Nanobody substitutions against glutamate--tRNA ligase

The target is glutamate--tRNA ligase from Eggerthellaceae, possibly a single domain of it: MFDGPNVTLDEKSVAKVLTKEGARADEVLVAVRAILANESNPWECDPLQDACRALTETLDLKAKFIFQPIRVAVTGSQVSPPLFESIELMDRNDVVARIDYTLKTVFNK

The starting binder is a nanobody, numbered sequentially along its chain: DVQLQESGGGLVQAGGSLRLSCAASGSIIDFLVTGWWRQAPGKEREFVARIIGATFTFLADSVKGRFTISIDSAENTLALQMNRLKPEDTAVYYCFANNGRSYWGQGTQVTVSS

Folding the sequences together gives this model.
């Protein structure tokens, strides 16, 4: 689940979380990618979670619309172990690669 | 403090084109979100276009295929190219940027005559 740059996307999770109308998950994932790819951001659970939570204000979305797309893009499922504790243990480039794969595969970006 | 200044608004006939520019006092590529909103008289402000991460563009359905948003890194400006303008596009257009704080320009008037 958390080893390497590859992710298998659960079809039900994609439909319920990523392609649901009003989710704006493509916008969320692009913004999250920018945050996680920025090497000035410490690769630590709390700073990363706080930076992503700030997107609720930036994008005018409730927190679940920020965090659930990240969970699906990084883990493949809307159900996972604690997300940012898991991300902290992963390689930055692998996490970004999983987000890029999701953007390409689901949103053709 | 970041300051945004719009230019390029004016009066144009329906079917015509305008190009809006937004100059920023800080480096525009450092903003997570940049974009354009508009407000017609008696209406709520509405989203027009945005760039996220200086790379990915998103357009409102009402302008898709007619408007293009871009960043000119050399001029440090955000641009909105508006083609095939309609009277319904008449509004004050606002430049917007966010890097953890929201910044808005004063707006530029676009008037599309029939």
């Amino acid at each position: 689940m958390f080893d390497g740059p590859n992710v298998t996307l659960d079809e039900k999770s994609v439909a319920k979380v990523l392609t649901k109308e009003g989710a704006r998950a493509d916008e969320v994932l692009v913004a999250v990618r920018a945050i996680l790819a920025n090497e000035s951001n410490p690769w630590e659970c709390d700073p990363l979670q706080d930076a992503c939570r700030a997107l609720t204000e930036t994008l005018d979305l409730k927190a679940k619309f920020i965090f659930q797309p990240i969970r699906v893009a990084v883990t493949g499922s809307q159900v996972s172990p604690p997300l940012f504790e898991s991300i902290e243990l992963m390689d930055r480039n692998d996490v970004v690669a999983r987000i890029d794969y999701t953007l390409k595969t689901v949103f053709n970006k | 403090d970041v300051q945004l200044q719009e230019s390029g608004g004016g009066l144009v006939q329906a079917g015509g084109s305008l190009r809006l520019s937004c100059a920023a006092s800080g480096s525009i590529i450092d903003f997570l979100v940049t974009g354009w909103w508009r407000q017609a008289p008696g209406k709520e402000r509405e989203f027009v276009a945005r760039i996220i991460g200086a790379t990915f563009t998103f357009l409102a359905d009402s302008v898709k295929g007619r408007f293009t948003i871009s960043i000119d890194s050399a001029e440090n400006t955000l641009a909105l190219q508006m083609n095939r303008l309609k009277p319904e596009d008449t509004a004050v257009y606002y430049c917007f940027a966010n890097n953890g704080r929201s910044y808005w320009g004063q707006g530029t008037q676009v008037t599309v005559s029939s």

All structures here are computed, so every effect on binding is a prediction rather than a measurement.

The first mutant is Ile29Leu + Gly53Ala + Phe56Tyr. In the binder, Ile29 of CDR1 has no stable contact with the target, while in CDR2 Gly53 grazes target Ala34 and Phe56 rests against target Val30 and Lys109. Were the binder to take on these substitutions, the predicted result would be improved binding, and the mutant becomes the running best. Leu29 stays off the target, Ala53 still grazes Ala34, and Tyr56 keeps only Val30. These contacts do not explain the gain, and no single substitution can be credited.

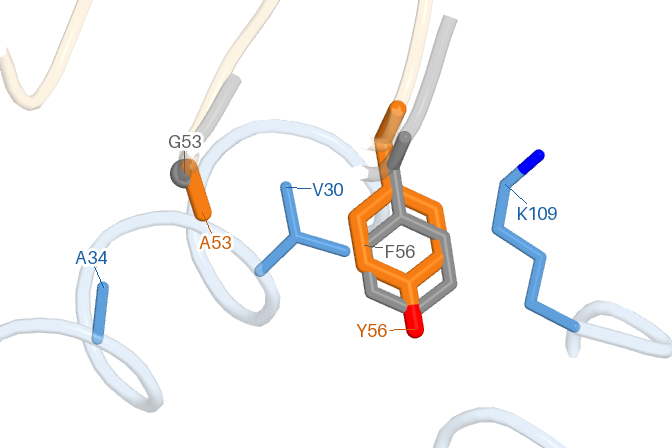
Phe56Tyr and Gly53Ala, with old side chains in gray and new ones in orange, beside target Val30, Ala34 and Lys109 in blue. The close-ups each come from a single predicted structure, whose polar contacts are dashed; some don't hold up in repeat predictions, and the text doesn't count them.

Leu32His + Tyr56Trp + Phe58Asn alters CDR1 and CDR2. Binder Leu32 lies against target Ala31 and Ile35, Tyr56 against target Val30, and Phe58 across target Asp26, Glu27, Val30 and Lys109. The prediction for this mutant is a large regression from the running best. It cannot be placed reliably on the target, so its contacts are unknown. Polar side chains at 32 and 58 may be poor replacements for nonpolar packing along the target helix.

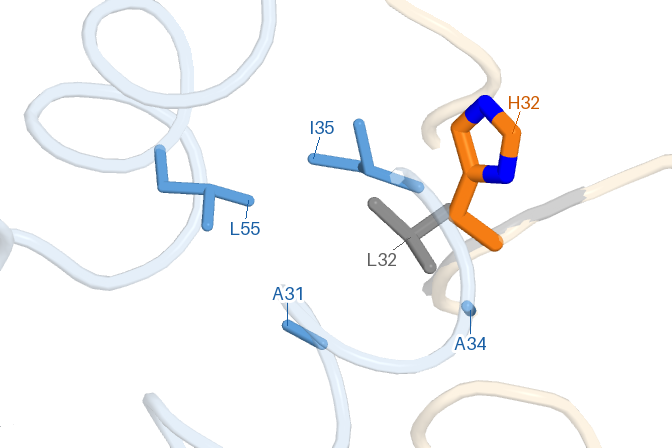
Leu32His, overlaid on the earlier design's pose, with target Ala31, Ala34, Ile35 and Leu55.

Leu32Trp + Tyr56Glu + Asn98Tyr replaces the same leucine and tyrosine along with CDR3 Asn98, which hydrogen-bonds to and rests against target Thr58. With these installed, the binder is expected to prove far inferior. No dependable binding arrangement emerges. The larger rings could crowd the helices, and Glu56 brings negative charge toward an acidic part of the target, but their effects cannot be separated.

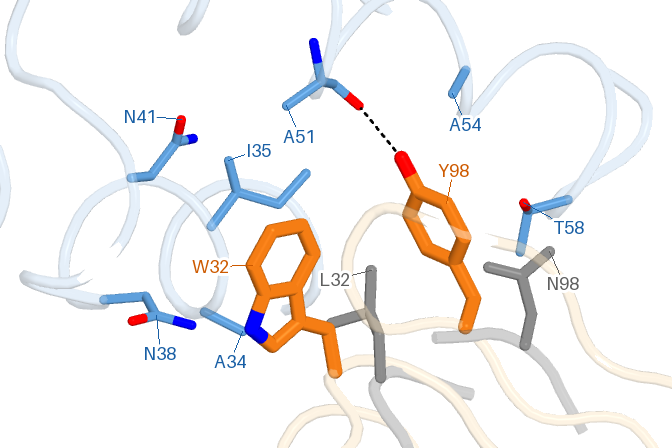
Leu32Trp and Asn98Tyr among target residues including Ala34, Ile35, Ala54 and Thr58.

Arg50Ile + Tyr56Asp + Phe58Arg falls entirely within CDR2. Binder Arg50 forms a salt bridge with target Glu27 while sitting near the like charge of target Arg24, and both aromatic residues cover target Val30. Were the binder to adopt this set, the modeled result would be a large loss of binding. Its position on the target becomes uncertain, plausibly because the salt bridge and both rings are removed together.

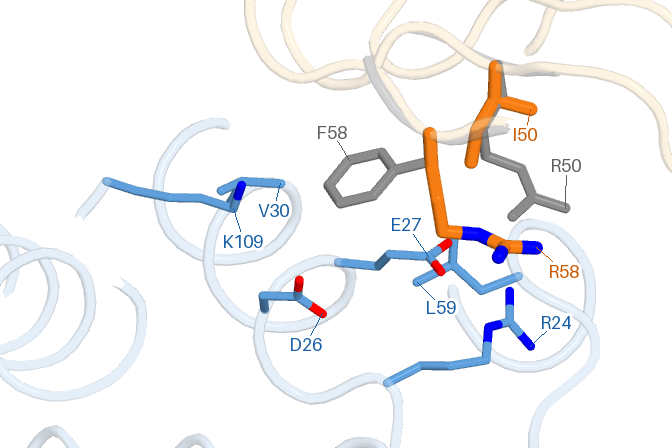
Phe58Arg and Arg50Ile, overlaid on the earlier design's pose, near target Arg24, Asp26, Glu27 and Val30.

The next mutant is Ala53Ile + Tyr56Leu + Phe58Ser + Asn98Asp. Binder Ala53 brushes target Ala34, Tyr56 and Phe58 cover the patch around target Val30, and Asn98 bonds to target Thr58. Against the target, this computes as a steep regression from the running best. The model settles on no trustworthy complex. Lost aromatic packing is a reasonable suspect, although any of the substitutions could contribute.

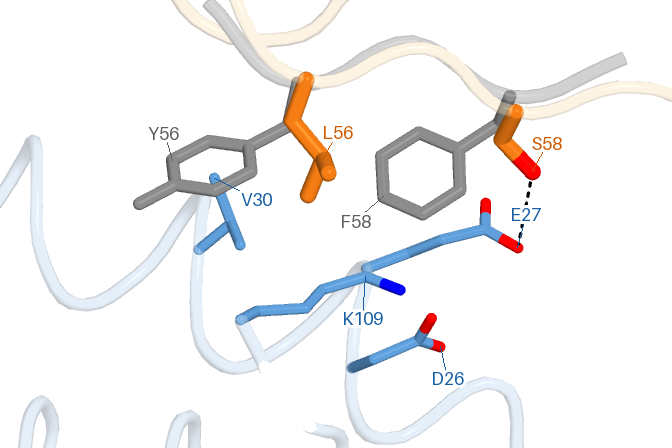
Phe58Ser and Tyr56Leu with target Asp26, Glu27, Val30 and Lys109.

Arg50Met changes only the binder arginine that pairs with target Glu27 near target Arg24. With methionine installed, the binder is predicted to be far inferior, and no reliable placement is found. Methionine keeps a long, flexible chain but has no charge, which suggests that the salt bridge is worth much more than relief from any repulsion by Arg24.

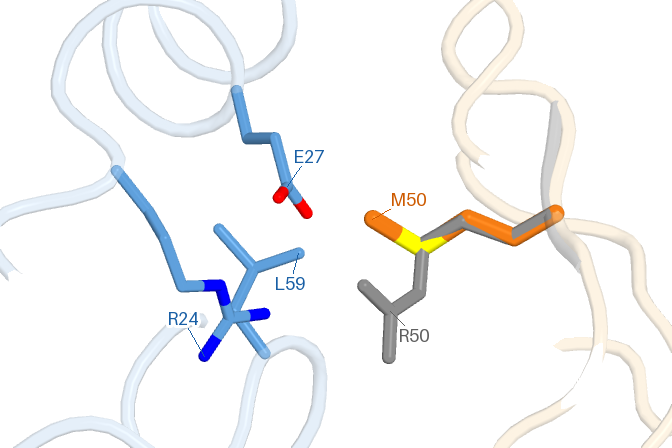
Arg50Met, overlaid on the earlier design's pose, with target Arg24, Glu27 and Leu59.

Asn98Ser shortens the CDR3 side chain that touches and hydrogen-bonds to target Thr58. Were the binder to take on this substitution, the predicted result would be a large improvement in binding, and it is carried into the running best. Ser98 keeps both interactions, and the backbone of binder Gly100 gains a hydrogen bond to Thr58. The smaller side chain probably lets the loop settle closer to the helix while still offering a polar partner.

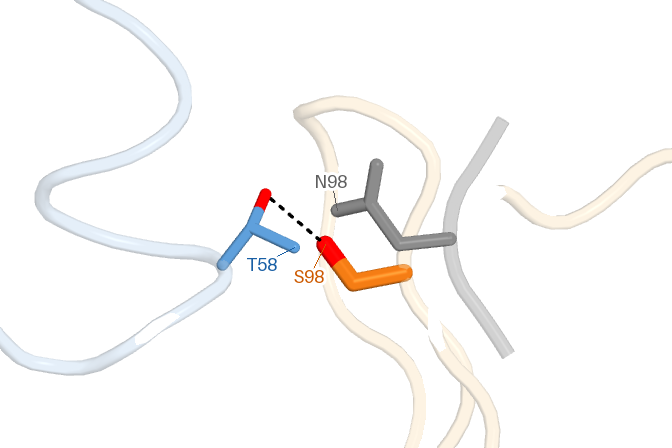
Asn98Ser beside target Thr58.

Gly100Asn adds a side chain to the CDR3 residue whose backbone now bonds to target Thr58. The computed outcome is a regression from the running best. Asn100 loses that bond and only skims target Ala54, while binder Arg50 picks up contact with target Leu59. Glycine's small size or backbone freedom may be what allows the loop to make the bond.

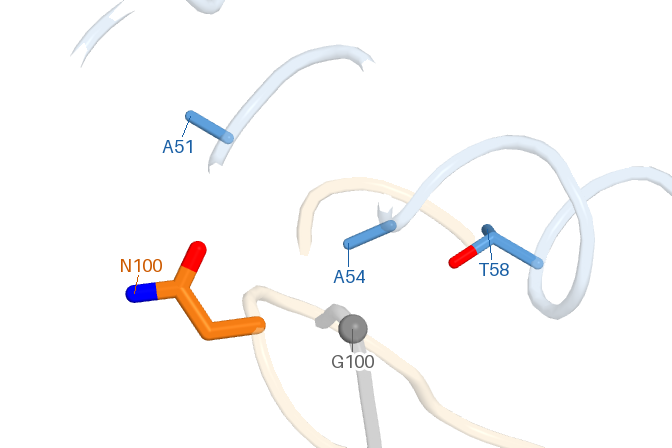
Gly100Asn with target Ala51, Ala54 and Thr58.

Asp30Ser removes a charge from a CDR1 position with no lasting target contact. With serine installed, the binder is expected to be about equivalent, and the running best keeps Asp30. Ser30 is also clear of the target, which likely explains the indifference.

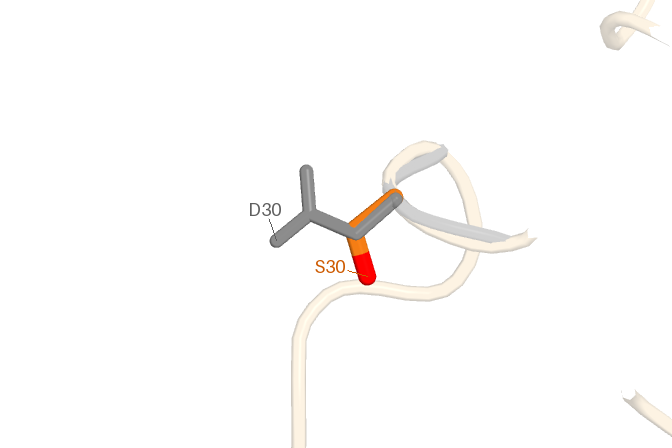
Asp30Ser, with no target residue close enough to draw.

Leu32Ile + Val33Phe + Phe58Tyr + Gly100Pro spans all three CDRs. Binder Leu32 meets target Ala31 and Ile35, Val33 and Gly100 engage target Thr58, and Phe58 lies on target Asp26, Glu27 and Lys109. Were the binder to accept all four, predicted binding would fall sharply. Ile32 adds target Ala34, Phe33 spreads onto target Ala31, Leu55 and Leu59, and Tyr58 hydrogen-bonds to Asp26 but leaves Lys109. Meanwhile Pro100 only grazes target Ala54, and neither it nor binder Ser98 holds Thr58. The added packing apparently cannot make up for a disturbed CDR3, whether proline or another substitution disturbs it.

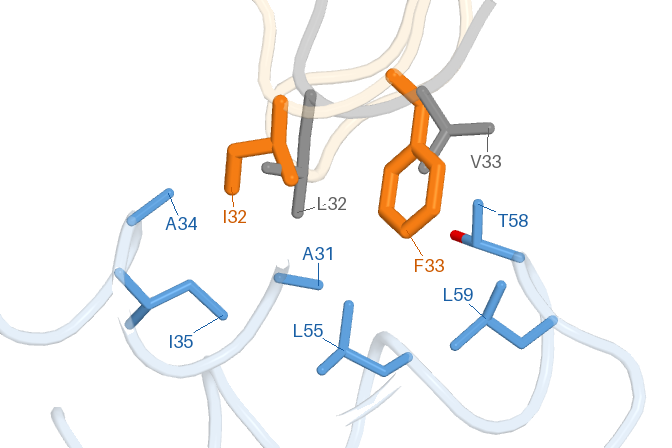
Leu32Ile and Val33Phe with target Ala31, Ala34, Ile35, Leu55, Thr58 and Leu59.

Leu32Arg + Val33Ser + Tyr56Leu + Phe58Tyr replaces the CDR1 pair touching target Ala31, Ile35 and Thr58, and the CDR2 rings touching target Asp26, Glu27, Val30 and Lys109. The prediction is a large regression from the running best, with no well-defined complex. Putting charged and polar groups where aliphatic side chains meet the helices is one likely cost.

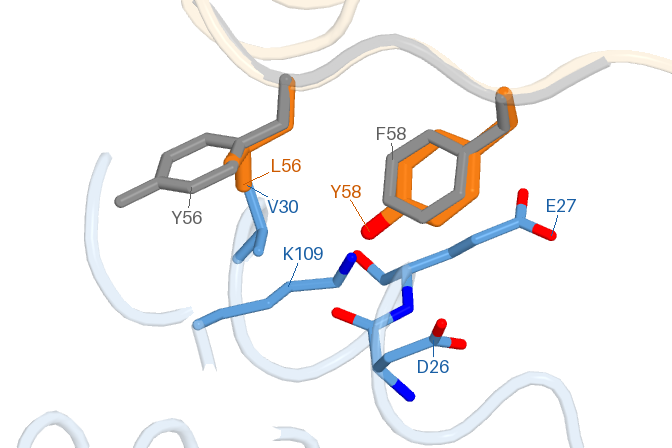
Phe58Tyr and Tyr56Leu, overlaid on the earlier design's pose, with target Asp26, Glu27, Val30 and Lys109.

In Leu32Met + Ala53Ile + Gly100Lys, the outgoing leucine contacts target Ala31 and Ile35, the alanine brushes target Ala34, and the glycine bonds to target Thr58. With these installed, the binder is modeled as far inferior. Met32 keeps the leucine's partners and Ile53 sits more fully against Ala34, but Lys100 makes only glancing contacts. Binder positions 98 and 100 lose their hydrogen bonds to Thr58, though the backbone of binder Asn99 gains one, and binder Tyr56 leaves target Lys109. A shifted CDR3 may again outweigh extra packing.

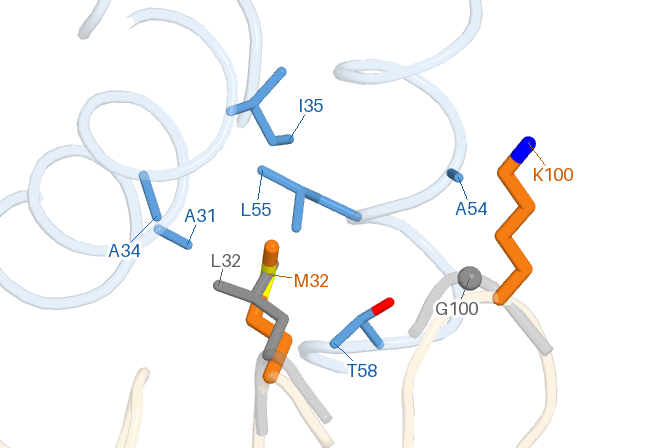
Leu32Met and Gly100Lys near target Ala31, Ile35, Ala54 and Thr58.

Ser98His puts a ring in place of the CDR3 serine that touches and bonds to target Thr58. Were the binder to take it on, the expected result would be a large loss of binding. His98 keeps both interactions, but the backbone bond from binder Gly100 to Thr58 disappears. A hydrogen bond at 98 thus seems insufficient unless the side chain is also small enough to let the loop fit.

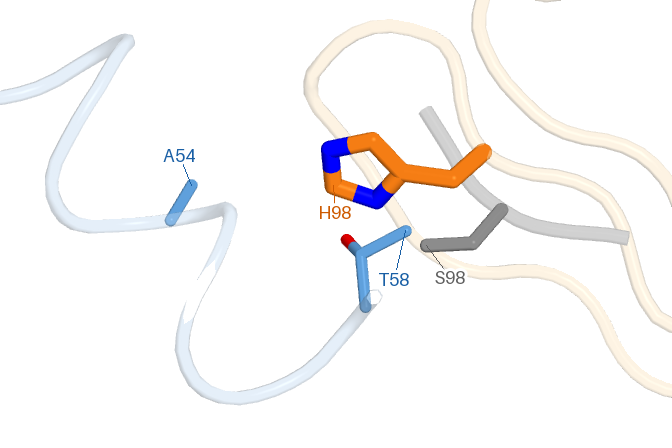
Ser98His with target Ala54 and Thr58.

Leu32Thr + Tyr56Phe + Phe58His changes the binder leucine on target Ala31 and Ile35, the tyrosine on target Val30 and Lys109, and the phenylalanine on target Asp26, Glu27 and Lys109. This mutant computes as a major regression from the running best and has no credible placement. Since the starting design forms an interface with Phe56, the more polar residues at 32 and 58 are the likelier causes.

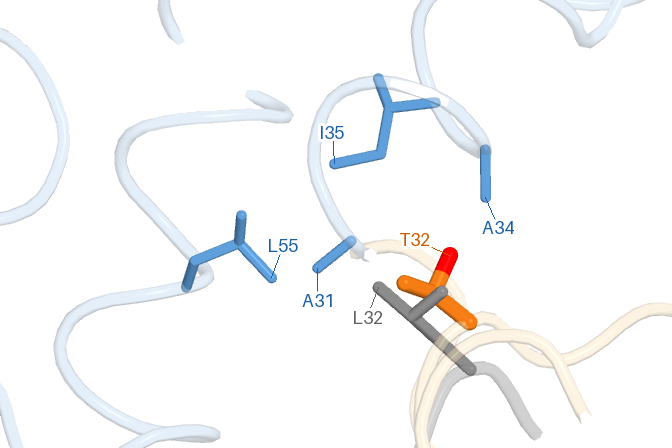
Leu32Thr with target Ala31, Ala34, Ile35 and Leu55.

Ile52Ser acts on the CDR2 residue nestled against target Glu27, Val30 and Ala31. With serine installed, the binder is predicted to prove far inferior. Its binding arrangement can no longer be resolved with confidence. Because this substitution comes alone, it points directly to Ile52, probably as a hydrophobic anchor whose place a small polar side chain cannot fill.

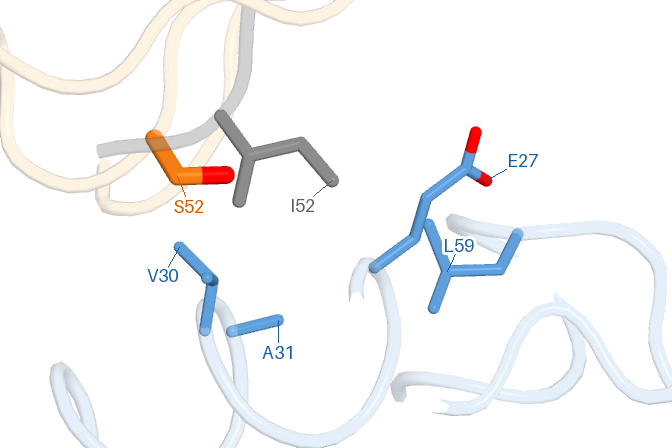
Ile52Ser with target Glu27, Val30, Ala31 and Leu59.

Leu32Val + Tyr56Phe + Ser98Pro + Gly100Tyr replaces the binder's contacts with target Ala31 and Ile35 at position 32, target Val30 and Lys109 at 56, and target Thr58 at 98 and 100. Were the binder to adopt them, modeled binding would drop greatly. Val32 keeps its partners, and binder Val33 and Arg50 reach target Leu59. However, Pro98 touches Thr58 without a hydrogen bond, Tyr100 has no stable contact, both CDR2 rings leave Lys109, and binder Phe58 also leaves target Asp26. Losses in both CDR2 and CDR3 probably contribute.

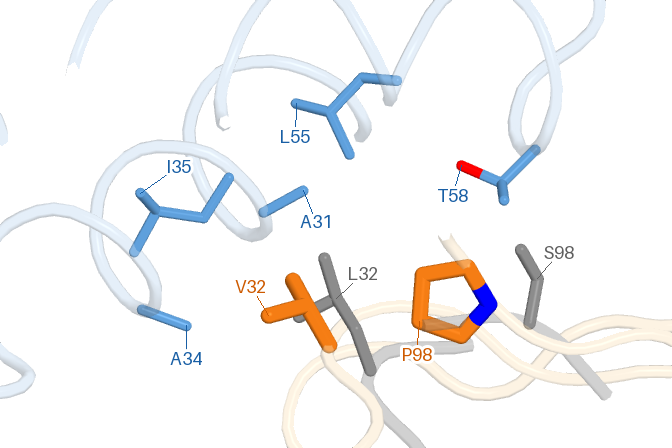
Leu32Val and Ser98Pro near target Ala31, Ile35, Leu55 and Thr58.

Asp30Ser + Ala54Asn + Thr55Glu + Thr57Val changes binder residues in CDR1 and CDR2 that have no persistent contact with the target. The prediction is an improvement on the running best, and all four are carried forward. None of the new residues makes a stable contact either, so the contacts leave the gain unexplained. Asp30Ser is neutral alone, which hints at an indirect effect of the CDR2 substitutions or of the combination, perhaps on loop shape.

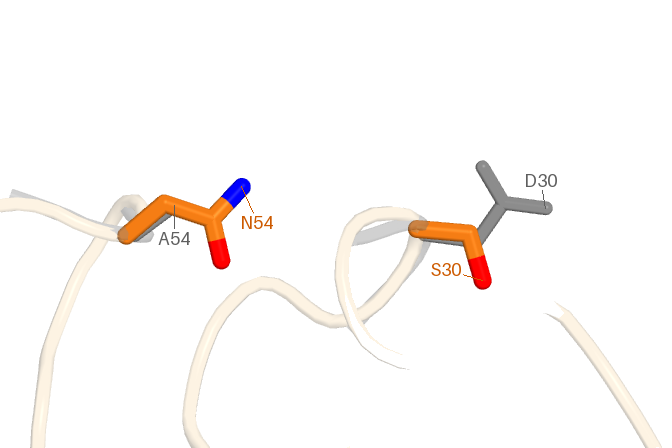
Asp30Ser and Ala54Asn, with no target residue close enough to draw.

Ser102His replaces a CDR3 serine that rests against and hydrogen-bonds to target Glu57. With histidine installed, the binder is expected to be far inferior. His102 bonds to the backbone of Glu57, while binder Ser98 loses its hydrogen bond to target Thr58 and binder Phe96 loses its packing there. Binder Leu32 trades target Ile35 for Thr58, and binder Arg50 adds packing against target Glu27. The bulkier ring seems to shift the binder's seating well beyond its own position.

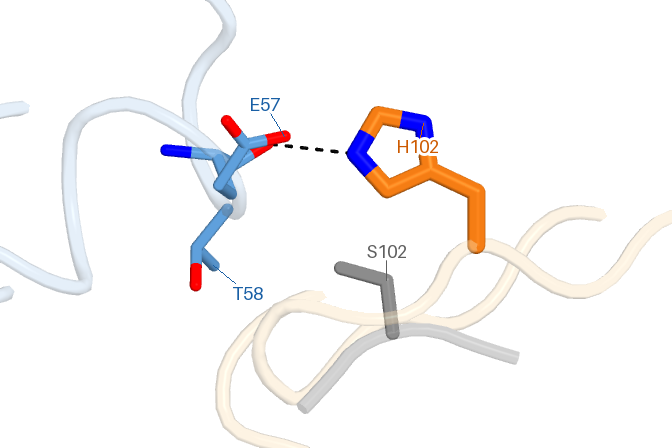
Ser102His with target Glu57 and Thr58.

Ser98Asn restores the starting residue where the binder's serine touches and bonds to target Thr58. Were the binder to take it back, the predicted result would be a large loss of binding. Asn98 retains both interactions, but binder Phe96 comes off Thr58. Like histidine, asparagine appears to keep its own bond at a neighbor's expense.

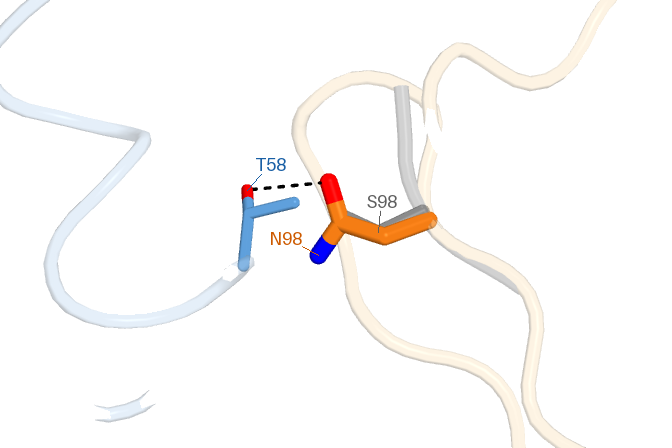
Ser98Asn beside target Thr58.

The best design overall carries Ile29Leu + Asp30Ser + Gly53Ala + Ala54Asn + Thr55Glu + Phe56Tyr + Thr57Val + Asn98Ser and is predicted to bind far better than the start. Its sequence is: DVQLQESGGGLVQAGGSLRLSCAASGSILSFLVTGWWRQAPGKEREFVARIIANEYVFLADSVKGRFTISIDSAENTLALQMNRLKPEDTAVYYCFASNGRSYWGQGTQVTVSS

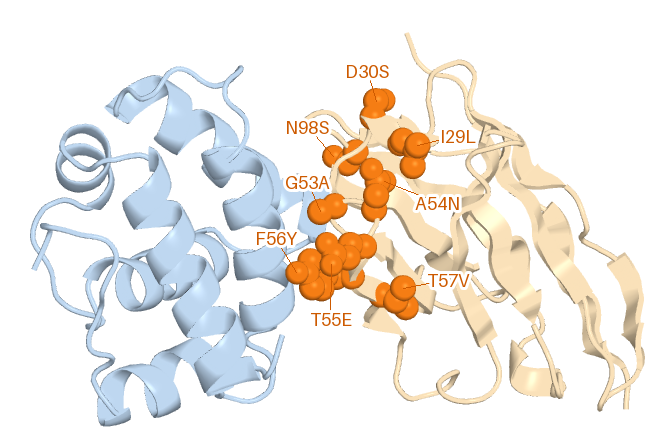
The whole final complex, with the target in pale blue, the binder in pale orange and side chains that differ from the start as orange spheres.

The predictions favor a binder that covers the target helix from Asp26 to Ile35 with hydrophobic side chains and a well-placed positive charge. Binder Arg50 pairs with target Glu27, and binder Ile52 fits against target Glu27, Val30 and Ala31, with single substitutions supporting the importance of each. Binder Leu32 covers target Ala31 and Ile35, while the binder's Tyr56 and Phe58 rings share target Val30 and Lys109. The case for an aliphatic residue at 32 and aromatics at 56 and 58 is less direct, since those positions change only in combinations.

Around target Glu57 and Thr58, the predictions favor small CDR3 residues: serine at 98 to bond with Thr58, serine at 102 to bond with Glu57, and glycine at 100, although its backbone bond is not among the final design's contacts. Binder Val33 and Phe96 add packing against Thr58, and framework Trp37 rests on target Asp60. The modeled outcomes argue against removing the charge at binder position 50, making the hydrophobic contacts polar, or adding bulk or proline at the small CDR3 positions, even when new contacts appear elsewhere. Loop positions just outside the interface look like the more promising place to vary.